# Side-chain recognition between a minibinder and a DUF2726 domain

The target was a DUF2726 domain-containing protein from Prosthecobacter.

Target sequence: MQLISPHPDTRVALAWKYQAKPLLTPTEANFHQVLLSVSDHRCHILCKPRLADFLDHGGDLTAFNKISQKHVDFLICRPDDWMPMLAIELDDASHERAAVKQRDMLVNAIFAQVSIPLVRIHVSEVQMLESLVQKLSQAWTSRLQNLEKVTRNLSGNTARMLPDRATCQRPPPSQRL

Starting minibinder sequence: MSEEMRDSIRIAQVLFRLYQYFPAETVQAIIRRAKRRHGNRKSAYRFLKSALREAIERSRRRR

Computed backbone of the complex, before any changes:
């Protein structure tokens, strides 16, 4: 085995300086801890995922370019298959941030198209655990119902043809899903 | 971390799971009943956990 030494012609000289920074602000890090605590290991929580990491653009370069620079603050995924269940944007008290987020209509339209709820949480809500859980759980349940509808349509015959008198209103959310 | 905060987290964990078994209106009714019956977080937690245990058993219902 021959050791490969760096050759001066193969070294990359950078024209720009880079410095490491924390991935999350203190406010975001605190919210992440709240999410970890409340979820009790029943989901995956991803920080700052890019939209292109979890949205399929079908190989369309224009569609990819629309999302290539975009991310969400947090994404919550199902434990068994990593399916995205809901995305979270954490708003602080900045008035300028509220105006910028209002203008991001493209992101809102994309999440509506794929039926992944985009939940906005204000920093003042983070410690209100009951209302936080209600908001996140409603998003999760809405997403589950959408996924069950899609799954029923694809696998079709068994789910549509099961007569079940005990659950005539609607199927309950289930850990097995 | 205070005991009150631990109890609040435990309650939040149970609520998250209750929403997996019931419509939001039903969970809200369960929460309201817990708040009326129980003046402290520990007894409210026990009530909510019992409701969750019952929901899990009903979802496993034998023939």
């Amino acid at each position: 085995m021959q050791l490969i030494s760096p050759h001066p012609d193969t070294r990359v000289a950078l024209a720009w300086k880079y410095q490491a920074k924390p991935l999350l602000t203190p406010t975001e890090a605190n919210f992440h801890q709240v999410l970890l605590s409340v979820s009790d290991h029943r989901c995956h929580i991803l920080c700052k995922p890019r939209l292109a990491d979890f949205l399929d653009h079908g190989g369309d370069l224009t569609a990819f370019n629309k999302i290539s620079q975009k991310h969400v603050d947090f994404l919550i995924c199902r434990p068994d298959d990593w399916m995205p269940m809901l995305a979270i944007e954490l708003d602080d008290a900045s008035h300028e941030r509220a105006a910028v987020k209002q203008r991001d209509m493209l992101v809102n339209a994309i999440f509506a198209q794929v039926s992944i709820p985009l939940v906005r949480i204000h920093v003042s809500e983070v410690q209100m655990l009951e209302s936080l859980v209600q908001k996140l759980s409603q998003a999760w349940t809405s997403r589950l119902q959408n996924l069950e509808k899609v799954t029923r349509n694809l696998s079709g015959n068994t789910a549509r043809m099961l007569p079940d008198r005990a659950t005539c209103q609607r199927p309950p959310p289930s850990q097995r899903l | 971390m205070s005991e009150e905060m631990r109890d609040s987290i435990r309650i939040a964990q149970v609520l998250f799971r209750l929403y997996q078994y019931f419509p939001a209106e039903t969970v809200q009714a369960i929460i309201r009943r817990a708040k009326r019956r129980h003046g402290n977080r520990k007894s409210a937690y026990r009530f909510l956990k019992s409701a969750l245990r019952e929901a899990i058993e009903r979802s496993r219902r034998r023939r």

Every structure and binding effect described here was predicted by computation, not measured.

## The end of the first helix

The first design made the replacements Q20N+Y21L in the binder's first helix, where Q20 grazed target P172 and Q175 and Y21 grazed P172. The pair was computed to be unfavorable, so the starting binder remained the parent sequence. The binder shifted, N20 met target L177, and L21 found no lasting partner. Neither replacement could be blamed separately.

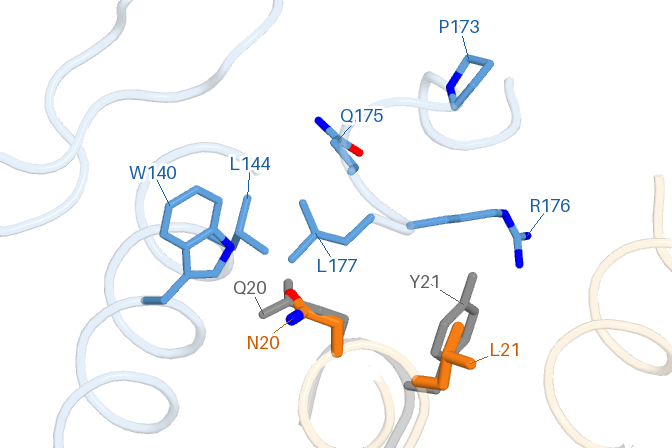
Q20N+Y21L near target W140, L144, Q175 and L177, with old side chains in gray, new ones in orange and target residues in blue. Throughout, dashed lines are the polar contacts of just the one model drawn; some don't hold up in repeat predictions, and the text doesn't count them.

Y21M changed only the tyrosine that brushed target P172. It was computed to be unfavorable and was dropped. M21 stayed off the target, and the binder moved: its F16 and Q20 reached target R42 while its A12 left L129. The aromatic ring may have helped to position the helix despite its light contact.

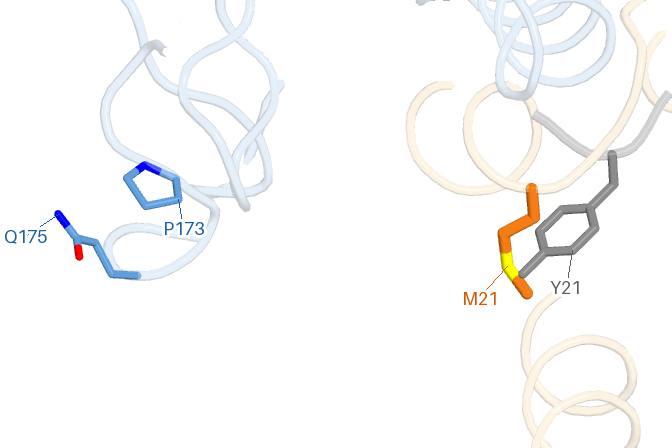
Y21M with target P173 and Q175.

## Polar contacts of the first and second helices

In Q13R+K35E, binder Q13 had hydrogen-bonded to the backbone of target S37 and rested against V38 and D40, while K35 in the second helix had formed a salt bridge with target E130. The computed effect was unfavorable. R13 preserved the glutamine's contacts, but E35 lost the bridge. Binder R41 paired with E130 in the shifted complex, and Y19 left target V133. Placing an acid near an acid was the likelier cost.

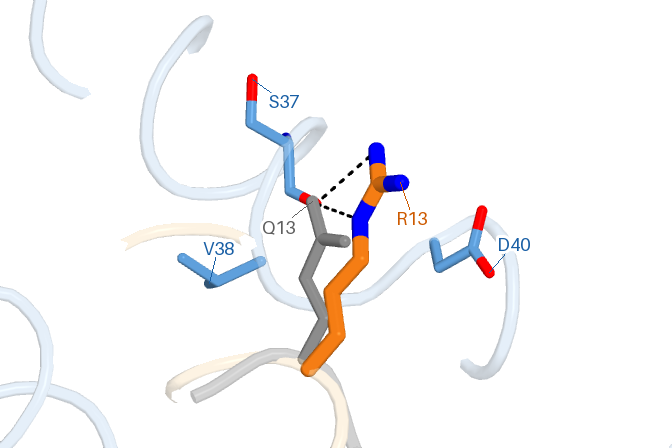
Q13R beside target S37, V38 and D40, with the old binder laid onto the new pose.

## The middle of the first helix and the binder's flanks

F16R+I30L replaced a first-helix phenylalanine that skimmed target V133 and S137, and a second-helix isoleucine with no regular target contact. This design was computed to be favorable and became the parent sequence. R16 lay against target V38 and S39 and hydrogen-bonded to the V38 backbone, despite the nearby positive charge of R42. L30 remained outside the interface, and binder R63 gained contact with target R170. The arginine's reach plausibly helped, although the two replacements were not separated.

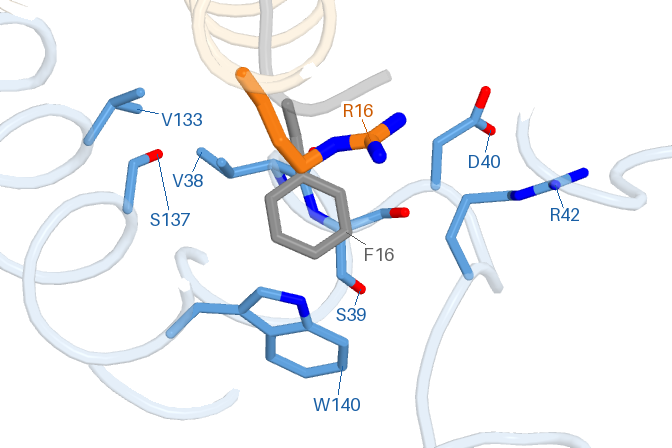
F16R among target V38, S39, R42, V133 and S137.

Y21K+K35R altered binder Y21, now lightly touching target C168 and P171, and K35, the partner of target E130. Together they were computed to be unfavorable. R35 kept the salt bridge, K21 made no stable contact, and the binder moved, separating its R63 from target R170. Like leucine and methionine before it, lysine at position 21 accompanied a shift, again suggesting a role for the tyrosine.

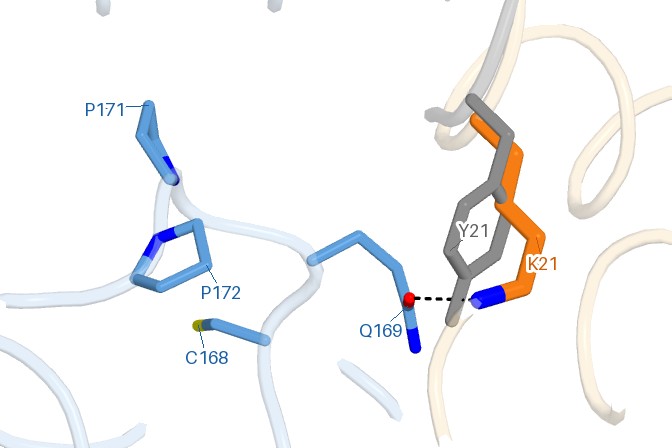
Y21K near target C168, Q169, P171 and P172.

R16H+R63Q exchanged the binder arginine bonded to the backbone of target V38 and the terminal arginine lying against target R170. The result was computed to be strongly unfavorable. No reliable binding arrangement emerged, so there were no new contacts to interpret. Histidine may have offered neither arginine's reach nor a large nonpolar surface, but R63Q could also have contributed.

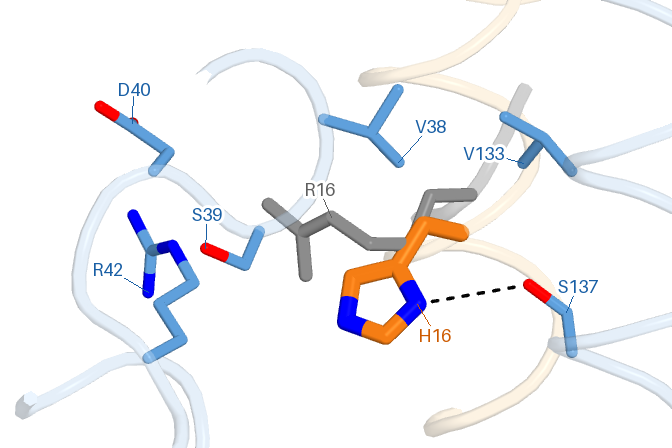
R16H with target V38, S39, R42 and V133.

R58E reversed a charge in the binder's third helix, at a residue with no persistent target contact. It was computed to be neutral and was not retained. E58 was equally detached, which probably explained the tolerance.

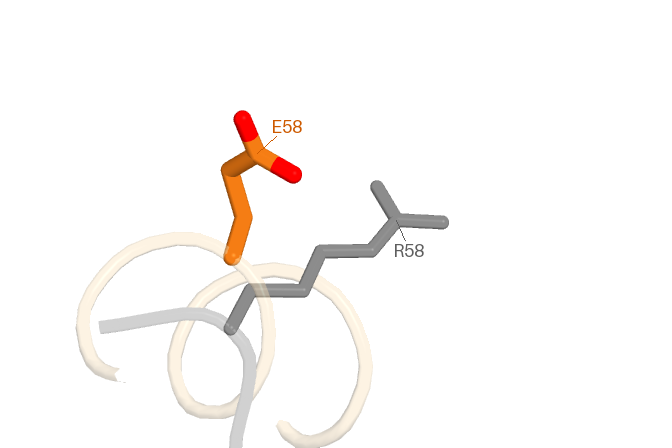
R58E, with no target residue close enough to be drawn.

In the design Y19R+R63A, the binder gave up a first-helix tyrosine lying across target V133, Q134 and S137, along with the arginine beside target R170. A large unfavorable effect was computed, and the binder could not be placed with confidence. A flexible, charged chain was probably a poor substitute for a flat ring against the target helix, though the effect of R63A was not isolated.

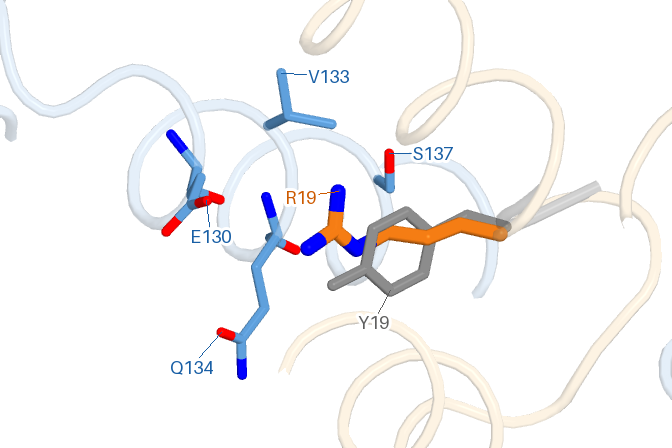
Y19R beside target E130, V133, Q134 and S137, with the variant laid onto the earlier design's pose.

R16H+R63K again removed the binder arginines that touched target V38 and S39 and target R170, this time keeping a positive charge at the terminus. It too was computed to be strongly unfavorable, with no dependable model of the complex. Terminal charge alone was thus insufficient. Histidine was a suspect, but each of these severe losses had also removed R63.

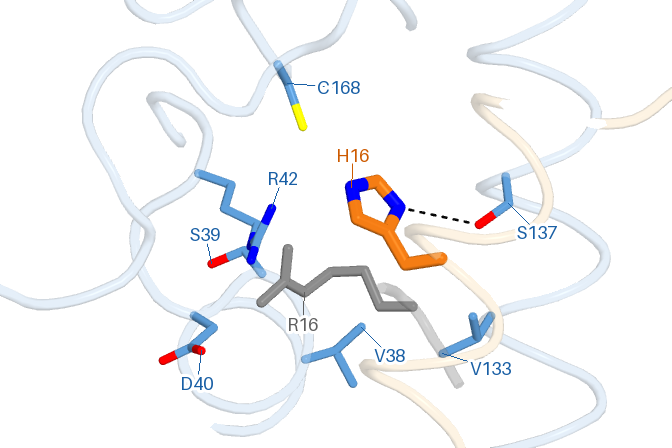
R16H near target V38, S39, R42 and C168.

R16W changed only the binder residue that touched target V38 and S39 and lay near the like charge of R42. The replacement was computed to be favorable and entered the parent sequence. With the binder repositioned, W16 spanned target V38, S39, V133 and L136, while binder A12 regained V38 and R17 returned to R42. The broad indole ring probably covered this largely hydrophobic patch well enough to outweigh the lost hydrogen bond. The contact of R63 with target R170 disappeared, so it was not essential here.

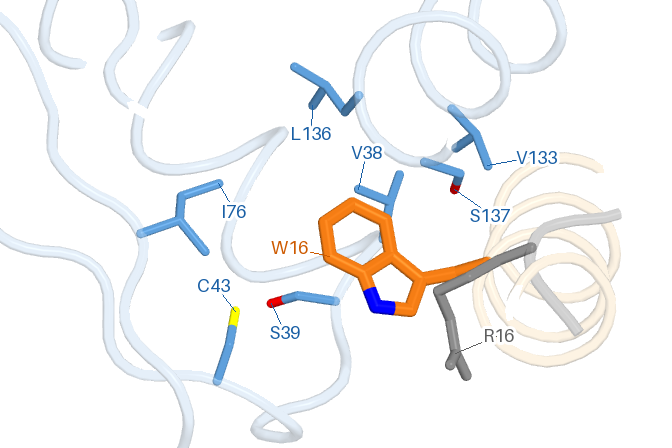
R16W among target V38, S39, I76, V133 and L136.

## The edge near target R42 and the outlying positions

R17Y+A29P replaced binder R17, which lay against target R42 despite their like charges, and A29, a second-helix residue away from the interface. The combination was computed to be unfavorable. Y17 hydrogen-bonded to R42 and P29 touched nothing consistently, but the binder shifted and its I31 lost target E130. Proline lacks the amide hydrogen needed within a helix and may have distorted this one.

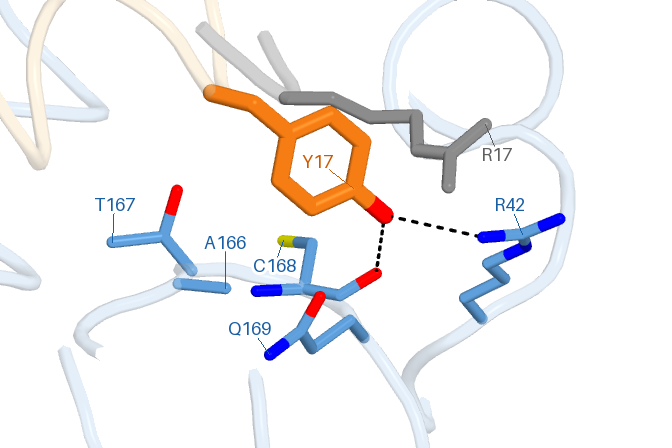
R17Y with target R42, A166, T167, C168 and Q169.

F22L shortened a binder loop residue that had no sustained target contact. Its computed effect was negligible, and the parent sequence kept phenylalanine. The binder moved, but L22 also stayed clear of the target, and another hydrophobic side chain apparently served equally well.

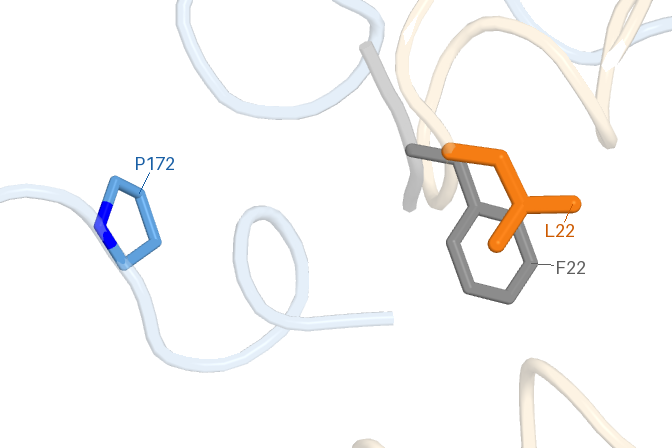
F22L near target P172.

R33E+K49R changed residues in the binder's second and third helices, neither of which engaged the target. The design was computed to be neutral and was set aside. Both new side chains remained outside the interface, where even a charge reversal seemed to matter little.

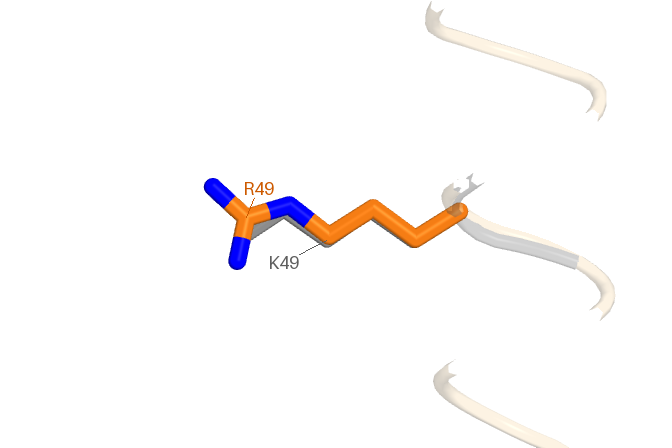
K49R, with the old binder laid onto the new pose and no target residue near enough to be drawn.

## The hydrophobic patch and the target helix beside it

W16I+R17Q replaced the binder tryptophan covering target V38, S39, V133 and L136, and the arginine next to target R42. Little change was computed, and the parent sequence stood. In a shifted complex, I16 touched only V38 and V133, while Q17 hydrogen-bonded to R42. Relief of charge repulsion may have offset the smaller hydrophobic contact, or isoleucine may simply have sufficed.

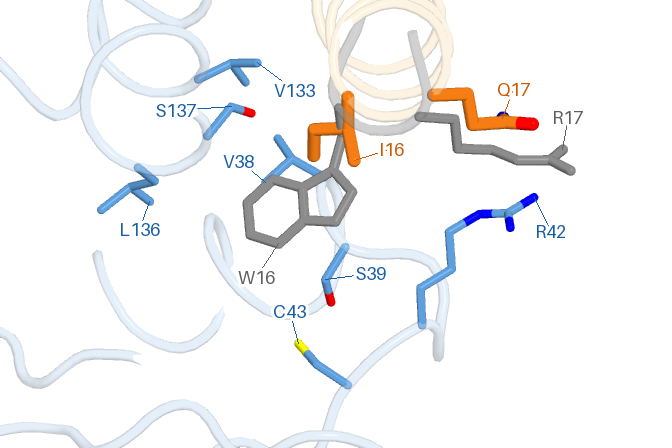
W16I+R17Q with target V38, R42, V133 and L136.

A12Y+L15I altered first-helix residues A12, nestled against target V38 and L129, and L15, which leaned on target E130. This pair was computed to be strongly unfavorable. Y12 reached L129, E130 and V133, and I15 moved to V133. The displaced binder gained a backbone hydrogen bond between its Y19 and target T141, but its I31 left E130. Tyrosine was probably too bulky for the alanine's space, although the branched isoleucine may have shared the blame.

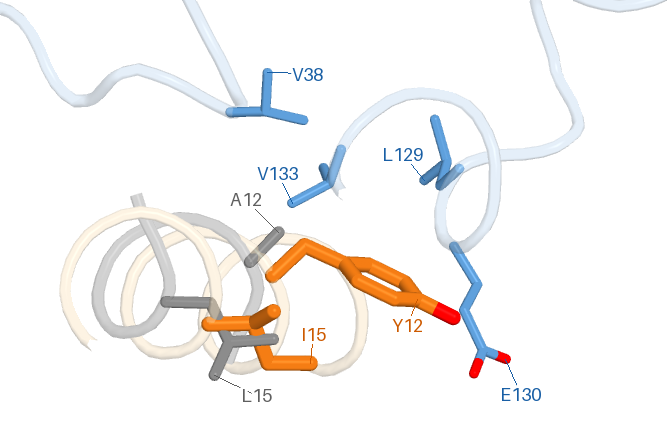
A12Y+L15I against target V38, L129, E130 and V133.

A24H+R33E changed two residues of the binder's second helix: A24 just reached target Q138, and R33 had no target partner. The design was computed to be favorable, and both replacements joined the parent sequence. H24 settled against target S137 and Q138 and hydrogen-bonded to T141, while E33 remained out of contact. Since R33E had been neutral alongside K49R, the gain probably came from histidine, whose polar ring suited this polar stretch of helix.

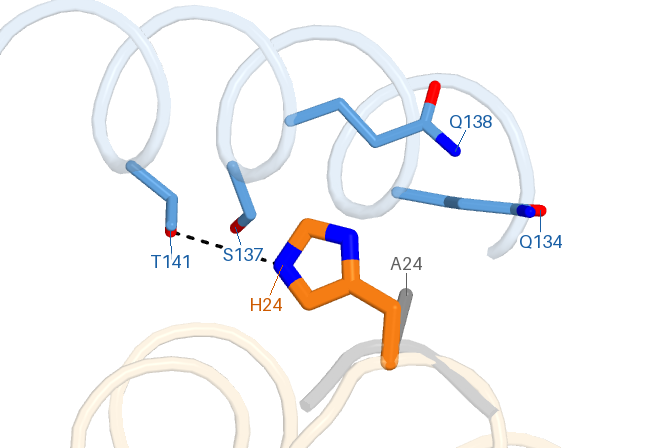
A24H beside target Q134, S137, Q138 and T141.

Q13P+L15F removed the binder glutamine bonded to the backbone of target S37 and the leucine against target E130. The computed outcome was strongly unfavorable, and no trustworthy placement of the binder was found. Proline could not supply that hydrogen bond and probably disrupted the first helix, while the larger phenylalanine may have added crowding.

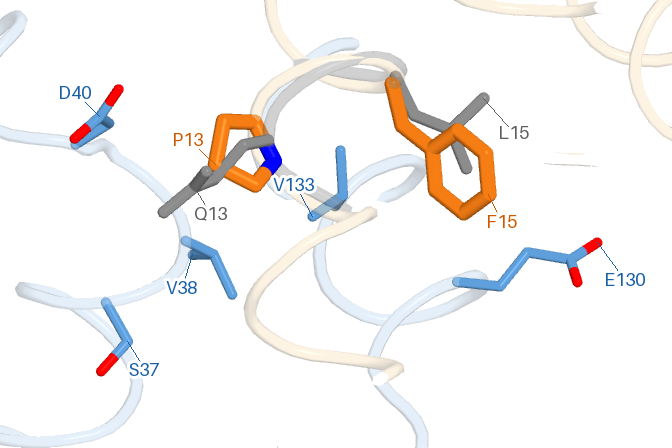
Q13P+L15F near target S37, V38, D40, E130 and V133, with the variant laid onto the earlier design's pose.

L15F+Y19V replaced binder L15, beside target E130, and Y19, which covered target V133, Q134 and S137. It was computed to be unfavorable by a wide margin. F15 took over the tyrosine's partners, and V19 retained only S137. Although binder R41 gained a salt bridge with E130, A12 lost L129, W16 lost V133 and I31 lost E130. Moving the aromatic ring one helical turn apparently disturbed the surrounding fit.

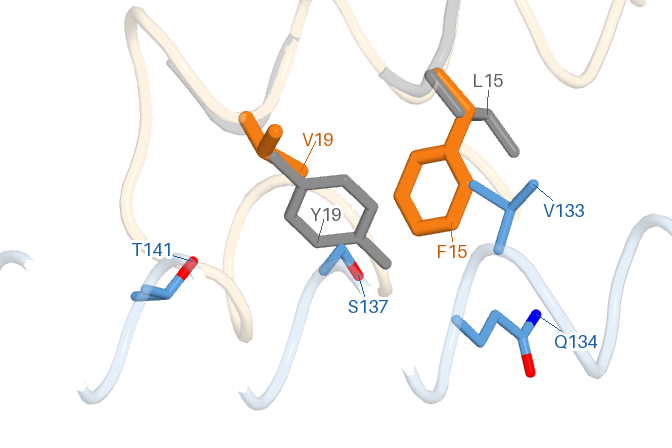
L15F+Y19V with target V133, Q134, S137 and T141, the old binder laid onto the new pose.

## What the predictions favored

The best design carried F16W+A24H+I30L+R33E. It was computed to be far more favorable than the starting binder, with a confidently modelled interface.

Final sequence: MSEEMRDSIRIAQVLWRLYQYFPHETVQALIREAKRRHGNRKSAYRFLKSALREAIERSRRRR

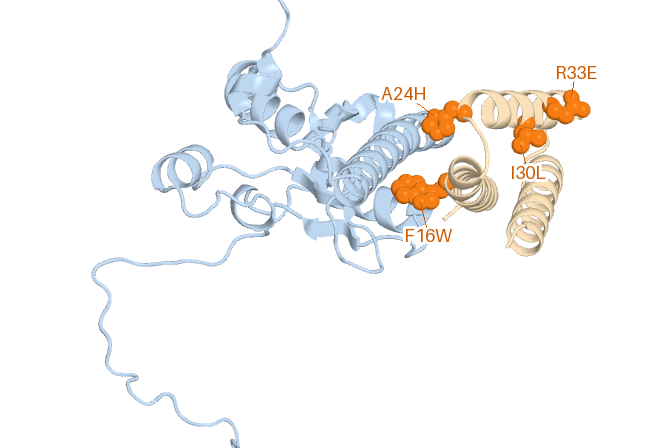
The whole final complex, with the target in pale blue, the binder in pale orange and side chains that differ from the start as orange spheres.

The predictions favored a hydrophobic residue at binder position 16, over target V38, V133 and L136. Tryptophan gave the broadest coverage, and isoleucine was comparable when paired with Q17. Around it, they favored a small A12 against target V38 and L129, L15 against E130, and an aromatic Y19 along V133, Q134 and S137.

At the margins, binder I9 touched target S37 and I31 touched E130. The favored polar contacts were a hydrogen-bond donor at binder position 13 for the S37 backbone, histidine at 24 for T141, and a positive charge at 35 for E130. Tyrosine was preferred at 21 despite its faint contact.

The predictions argued against prolines within the helices, bulk at 12, replacing L15 or Y19, histidine at 16 and an acid at 35, although each of these was tested only alongside another replacement. New contacts did not by themselves improve predicted binding when established ones were lost.